The target is a DUF3846 domain-containing protein from Burkholderia, possibly a single domain of it: MVEVVRVNAQRETLALEGLTEFEILRALQNAVGGYIQVLRLRDGSIMVANEDGDIRNLPYNALASGLAGDQIVGDVVVMSDAEMRKYMGD

The starting binder is a nanobody of 126 residues: EVQLVESGGGLVQPGGSLRLSCAASGRTWILLTLAWFRQAPGQEREFVAGINRFTGSTLYADSVRGRFTNSRDNSKNTLYLQMNSLRAEDTAVYYCAASTGQLKLDDISASQMNYWGQGTLVTVSS

In silico complex, binder last:
Amino acid sequence: MVEVVRVNAQRETLALEGLTEFEILRALQNAVGGYIQVLRLRDGSIMVANEDGDIRNLPYNALASGLAGDQIVGDVVVMSDAEMRKYMGD
Amino acid sequence: EVQLVESGGGLVQPGGSLRLSCAASGRTWILLTLAWFRQAPGQEREFVAGINRFTGSTLYADSVRGRFTNSRDNSKNTLYLQMNSLRAEDTAVYYCAASTGQLKLDDISASQMNYWGQGTLVTVSS
């Protein structure tokens, strides 16, 4: 399940099924509020975060930081590696 | 694991052409940017060309704009650099590189790249 994990601890499903690659990129950018970077989490899952989060002084995201084992700021998207391959591969 | 392998380097006369290839394998779905860098003896690696894997948008260094063309195959796992009108100053080892971050028009540096190929030598000599 692809989820947006917000700084206020809300989780929302992000619907990517049926979207083109460009539409998927836009959905990810909109969820994080800018250019994206891909982080691989220790359990093999994927976190998509704002590439400029530190520079933009985005707020600390406690849930995302716990998942990553590192300081994460801003809203993020979390998905499995298989989901990342499905939507961003080929 | 991501691996990048360059090929196509060689010796060419000034004004000639050469086509480089970079084959990406492994976990390529985490790569957002593919790029070519080059390094002449005694110099730092310099950006040559980059492409956004999703949009296909391409950025070129000023020194190569109009002469080099960046492209990719339909799988997005093979990157090509068509080099035309080659000059002696184009002599370098050419590296394929990849980033898990997006291509930015104003900040493309070697330090932004997460993966590197081994390089392929291009020599432009009369």

The site on the target combined strand residues, including Ile36, Val38 and Arg40, with helical ones such as Glu21, Phe22, Leu25, Asp81 and Met88. Loops contributed Tyr35 and the acidic Glu51 and Asp52. Residues are numbered sequentially along each chain, without an antibody numbering scheme. All structures and effects on binding described here were computed, and none was tested by experiment.

The first step made the mutations Trp29Thr and Leu103Met in the nanobody. Trp29, in CDR1, had hydrogen-bonded to the target's Asp81 and lain against Asp81, Met84 and Arg85, while Leu103, in CDR3, only grazed Tyr35. The modelled interaction became much weaker, with no reliable binding pose. Threonine probably could not cover the surface that the broad indole ring had occupied.

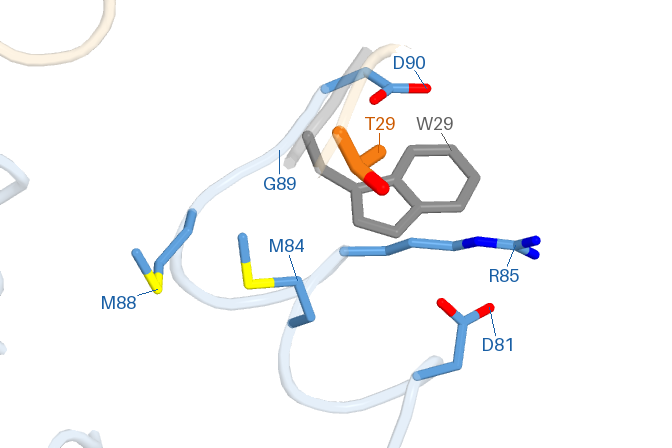
Trp29Thr near the target's Asp81, Met84 and Arg85, with the old side chain gray, the new one orange and target residues blue. Each close-up shows one of several predicted models, with close polar atoms joined by dashes; the discussion ignores those that don't recur across predictions.

Leu32Glu and Phe54Leu were tried next on the starting design. Leu32 had rested on the target's Ile36 and Val38, and Phe54, in CDR2, on Met88. The pair greatly weakened the modelled interaction and left the pose uncertain. Burying a carboxylate against hydrophobic side chains is costly, which makes Glu32 the likelier cause.

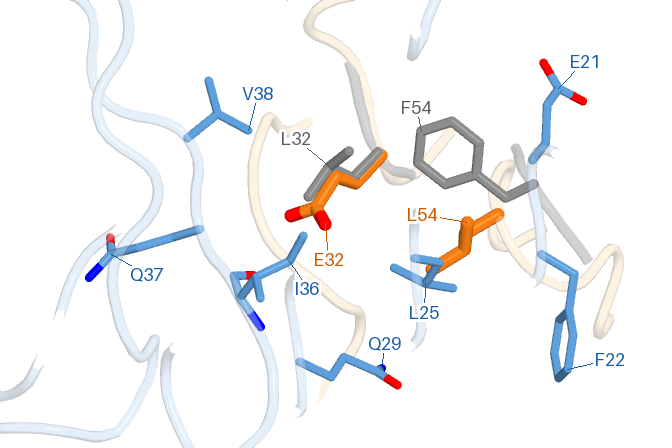
Leu32Glu and Phe54Leu overlaid on the earlier pose, with the target's Leu25, Ile36 and Val38.

Trp29Ile and Leu32Tyr changed both the ring beside the target's Asp81 and the leucine on Ile36 and Val38. The modelled interaction was far weaker, and no convincing complex emerged. Isoleucine lacks the indole's hydrogen-bond donor, and tyrosine may have been too bulky for the leucine's place.

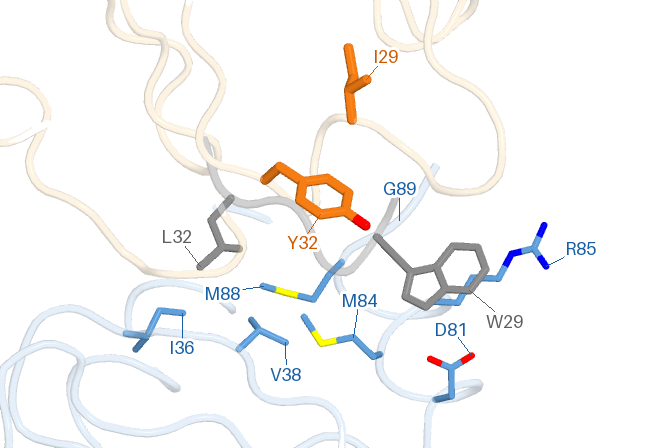
Trp29Ile and Leu32Tyr overlaid on the earlier pose, with the target's Ile36, Val38, Asp81 and Met84.

The fourth step combined Thr100Phe and Gly101Asp in CDR3. Thr100 had paired backbone to backbone with the target's Val38 and also hydrogen-bonded to that backbone through its side chain. Gly101 had only brushed Ile36, Gln37 and Glu51. A large loss of modelled strength followed, and the pose was poorly defined. Phenylalanine has no hydroxyl to offer, and aspartate may have been repelled by Glu51.

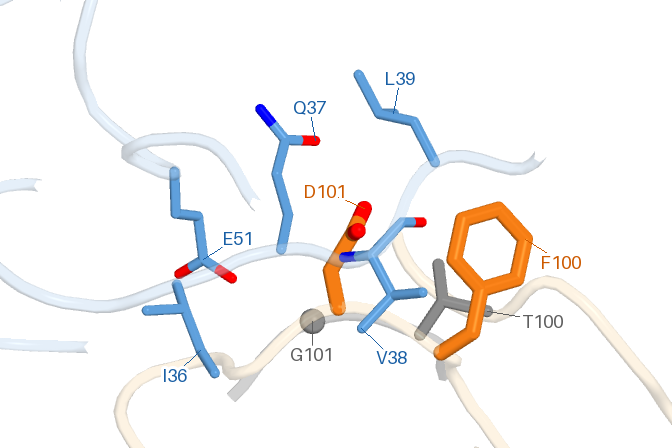
Thr100Phe and Gly101Asp overlaid on the earlier pose, with the target's Gln37, Val38 and Glu51.

Arg27Trp was then paired with Gln102Met. Arg27 had formed a salt bridge with the target's Asp81 while lying against the similarly charged Arg40. Gln102 had packed against Tyr35 and Ile36 and hydrogen-bonded to Gln29, Ile36 and Glu51. The modelled interaction grew much weaker. Trp27 touched Arg40 but lost the salt bridge. Met102 kept the packing and backbone pairing and reached Leu25, but its other hydrogen bonds disappeared. The binder's Lys104 also let go of Glu51, and Thr55 of Phe22. The added hydrophobic surface apparently did not repay these losses.

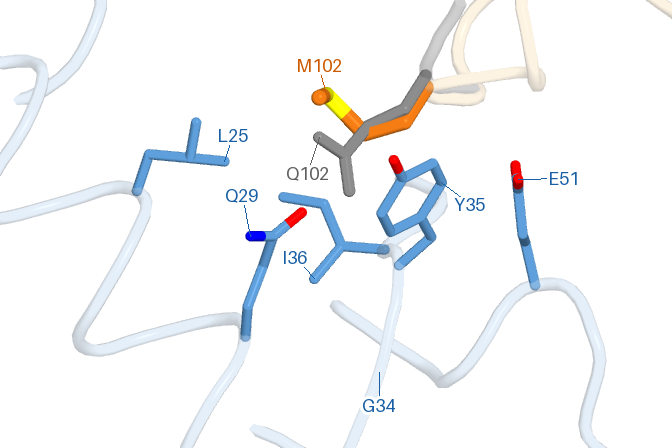
Gln102Met among the target's Leu25, Gln29, Tyr35, Ile36 and Glu51.

Arg53Phe and Lys104Leu replaced basic residues with hydrophobic ones. Arg53 had scarcely reached the target's Met88, whereas Lys104 had lain against Tyr35 and Glu51 and formed salt bridges with Glu51 and Asp52. The result was a far weaker modelled interaction with no dependable pose. Leaving the acidic loop without its positive partner is a plausible reason.

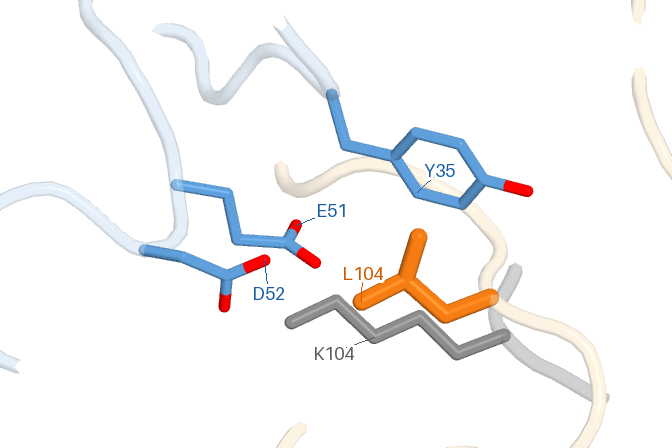
Lys104Leu overlaid on the earlier pose, with the target's Tyr35, Glu51 and Asp52.

The seventh step introduced Arg27Thr and Ile30Gly, where the arginine had met the target's Arg40 and Asp81 and the isoleucine had covered Val38. The modelled interaction weakened sharply, and the binder could not be placed with confidence. Both replacements were smaller, and glycine may also have loosened CDR1.

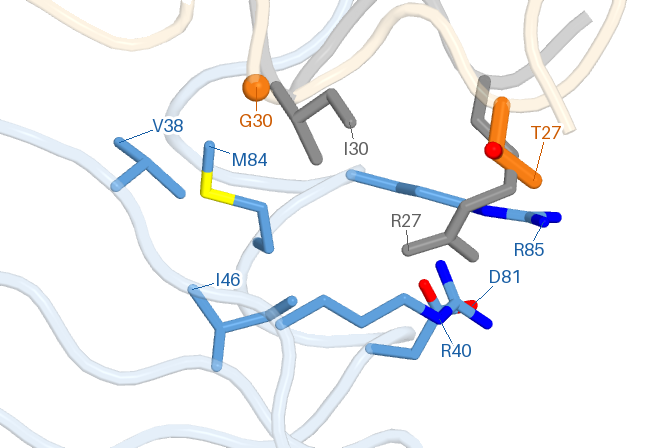
Arg27Thr and Ile30Gly near the target's Val38, Arg40 and Asp81.

Trp29Phe and Gln102Val altered the contact with the target's Asp81, Met84 and Arg85 together with the hydrogen bonds around Gln29 and Ile36. This variant had a much weaker modelled interaction and no settled pose. Neither new side chain can form a conventional hydrogen bond, and retaining a ring at position 29 did not suffice in this pairing.

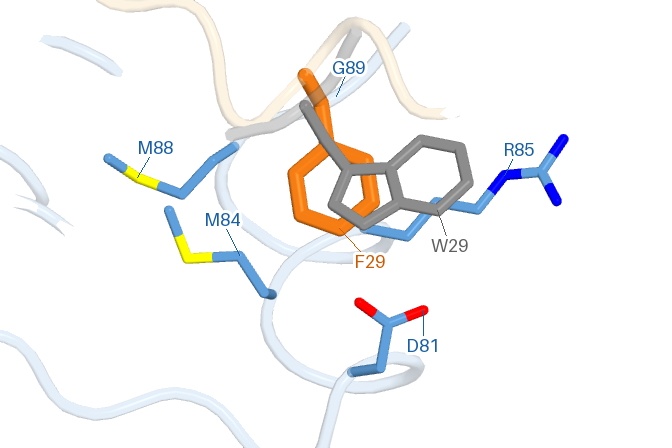
Trp29Phe overlaid on the earlier pose, with the target's Asp81, Met84 and Arg85.

Gln102His and Leu103Arg changed the glutamine bonded to the target's Gln29, Ile36 and Glu51 and the leucine at the edge of Tyr35. The modelled interaction was far weaker. His102 kept the bond to Gln29 and the backbone bonds, but lost the side-chain bond and packing with Ile36. Arg103 formed salt bridges with Glu51 and Asp52, while the binder's Lys104 lost its own. The new charge thus seemed to displace an existing partner and add little.

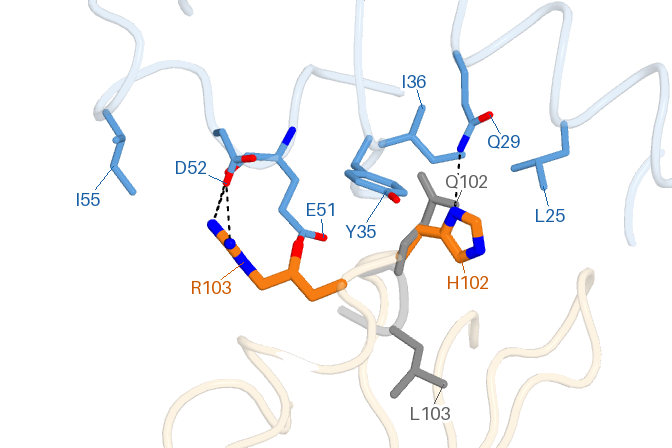
Gln102His and Leu103Arg with the target's Gln29, Tyr35, Ile36, Glu51 and Asp52.

The tenth step, still from the starting design, made Phe54Thr and Gly101Met. Phe54 had leaned on the target's Met88, and Gly101 had lain loosely beside Ile36, Gln37 and Glu51. The modelled interaction got stronger, and this became the best design so far, with both mutations carried forward. Thr54 touched Glu21, and Met101 packed against Glu51. A flexible, uncharged side chain may have filled space that glycine left empty, although the gain cannot be assigned to either mutation alone.

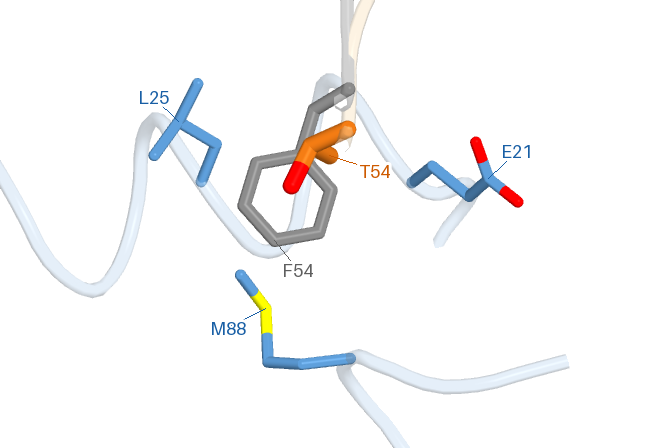
Phe54Thr with the target's Glu21, Leu25 and Met88.

Arg27Lys and Arg53Phe were applied to that design. Arg27 still contacted the target's Arg40 and Asp81, and Arg53 now hydrogen-bonded to the backbone of Met88. The modelled interaction became far weaker and the pose unreliable. Phenylalanine could not make the bond to Met88, while lysine kept a positive charge near Arg40 but lost the flat group that can stack against it.

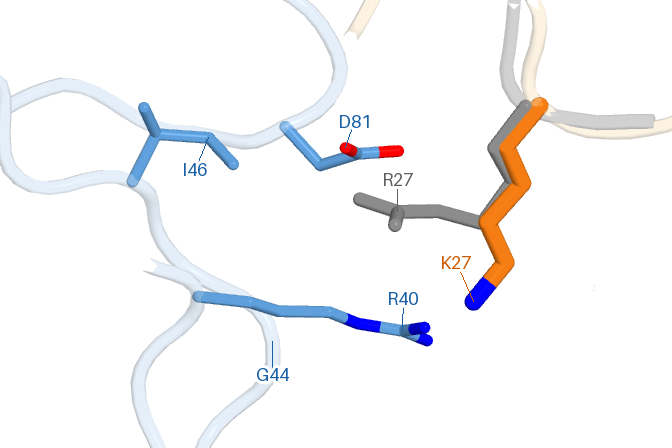
Arg27Lys overlaid on the earlier pose, with the target's Arg40, Ile46 and Asp81.

Met101His and Gln102Lys replaced the methionine against the target's Glu51 and the glutamine bonded to Gln29 and Ile36. Together they made the modelled interaction much weaker, with no clear pose. Lysine cannot both donate and accept hydrogen bonds as an amide does, and histidine may have fitted less easily than methionine.

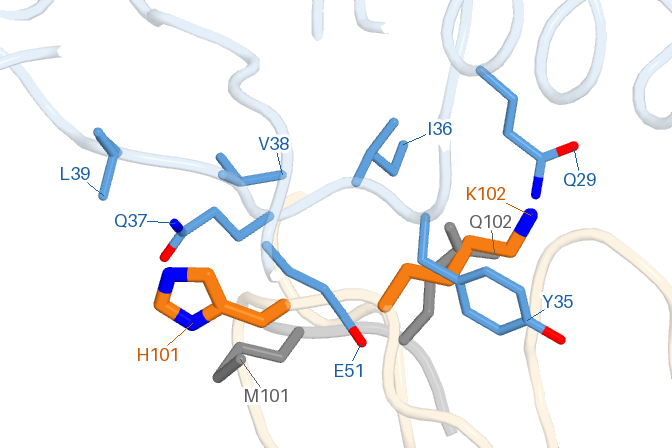
Met101His and Gln102Lys overlaid on the earlier pose, with the target's Gln29, Ile36 and Glu51.

The thirteenth step made Trp29Tyr and Thr55Gly. The tryptophan had contacted the target's Asp81, Met84 and Arg85, and the threonine Phe22. The modelled interaction was weaker, though by less than with the earlier replacements of Trp29. Tyr29 preserved the packing and the bond to Asp81 and also reached Met88, suggesting that a ring with a donor suits this surface. Gly55 made no lasting contact. Elsewhere, the binder's Arg53 gained a salt bridge with Glu21 and packing on Met88, but Thr54 left Glu21 and Thr100 lost its side-chain bond to Val38.

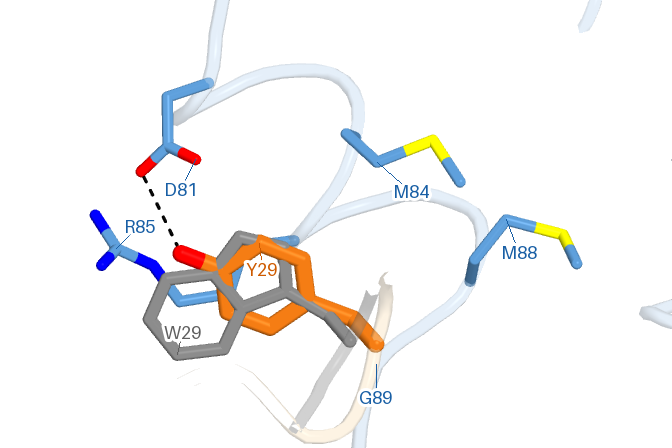
Trp29Tyr with the target's Asp81, Met84, Arg85 and Met88.

Leu103Ile and Lys104Phe changed the leucine that skimmed the target's Tyr35 and the lysine paired with Glu51 and Asp52. The modelled interaction fell to a much weaker level, without a trustworthy pose. As with leucine at position 104, the missing positive charge was a likely cause.

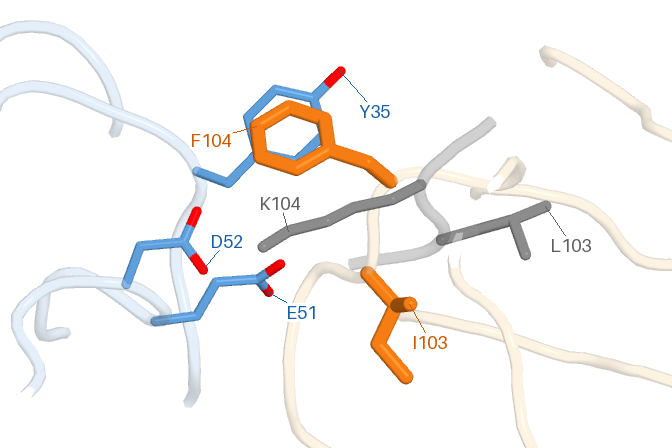
Leu103Ile and Lys104Phe overlaid on the earlier pose, with the target's Tyr35, Glu51 and Asp52.

Thr55Ser and Thr100Val altered the threonine on the target's Phe22 and the one that hydrogen-bonded to, and now packed against, Val38. The modelled interaction was far weaker, and no pose could be assigned with confidence. Valine matches threonine's shape but lacks its hydroxyl, so the bond to the Val38 backbone may have mattered. Serine also offered Phe22 less surface.

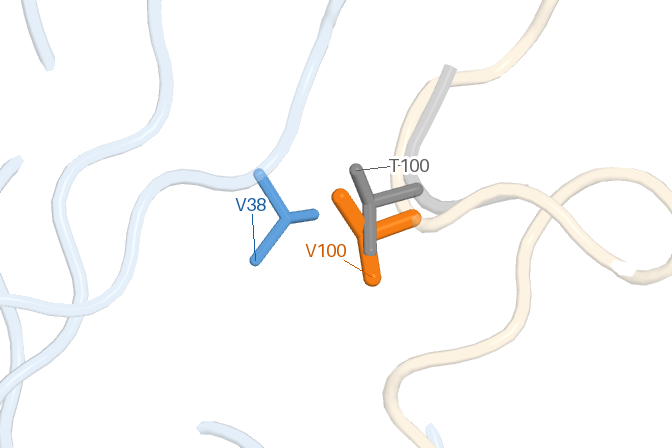
Thr100Val overlaid on the earlier pose, with the target's Val38.

Arg27His and Thr55Leu were made on the same best design so far, where Arg27 lay between the target's Arg40 and Asp81 and Thr55 touched Phe22. This pair strengthened the modelled interaction, and both mutations were kept. His27 gave up the salt bridge but packed against Arg40 and hydrogen-bonded to it, while Leu55 contacted both Phe22 and Leu25. A mostly neutral ring that can accept a hydrogen bond probably suited Arg40, and leucine covered more of the hydrophobic helix face. Their separate contributions remained unknown.

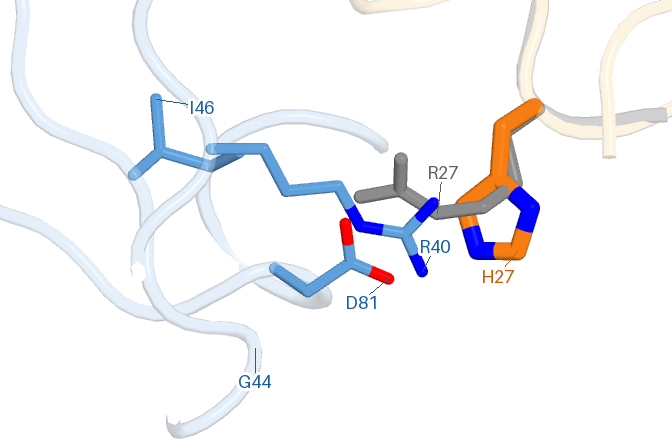
Arg27His with the target's Arg40, Ile46 and Asp81.

The best design overall carried Arg27His, Phe54Thr, Thr55Leu and Gly101Met. Its modelled interaction was much stronger than that of the starting nanobody, and its interface was predicted with confidence.

Its sequence is: EVQLVESGGGLVQPGGSLRLSCAASGHTWILLTLAWFRQAPGQEREFVAGINRTLGSTLYADSVRGRFTNSRDNSKNTLYLQMNSLRAEDTAVYYCAASTMQLKLDDISASQMNYWGQGTLVTVSS

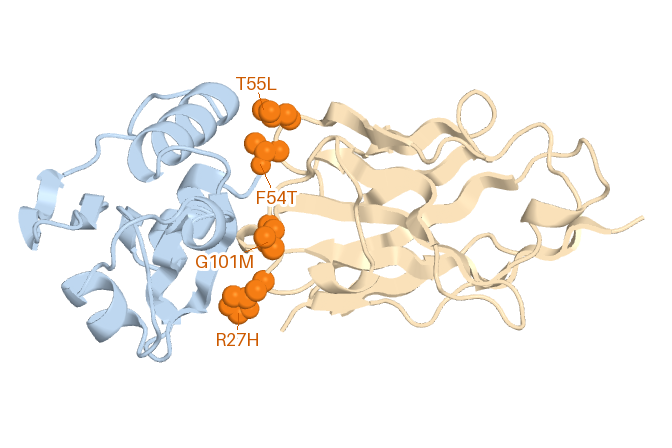
The whole final complex, with the target pale blue, the binder pale orange and the side chains that differ from the start as orange spheres.

For this target, the predictions favor a CDR3 that pairs with the backbone of Ile36 and Val38, using a hydroxyl at binder position 100 and an amide at 102. Beside these, they favor methionine at 101 and lysine at 104, facing the target's Glu51 and Asp52. CDR1 fared best with tryptophan at 29 against Asp81, Met84 and Arg85, aliphatic residues at 30 and 32 over the target's strand, and histidine at 27 beside Arg40. In CDR2, the favored combination was arginine at 53 for the Met88 backbone, threonine at 54, and leucine at 55 on Phe22 and Leu25. The binder's framework Lys76 formed a salt bridge with Glu21 but was never varied.

The predictions argue against replacing the binder's hydrogen-bonding or salt-bridging residues with purely hydrophobic ones, shrinking positions 29, 30 or 55, putting acids at 32 or 101, or adding a competing positive charge at 103. Because every mutation was made in a pair, each preference for a single position remains an inference.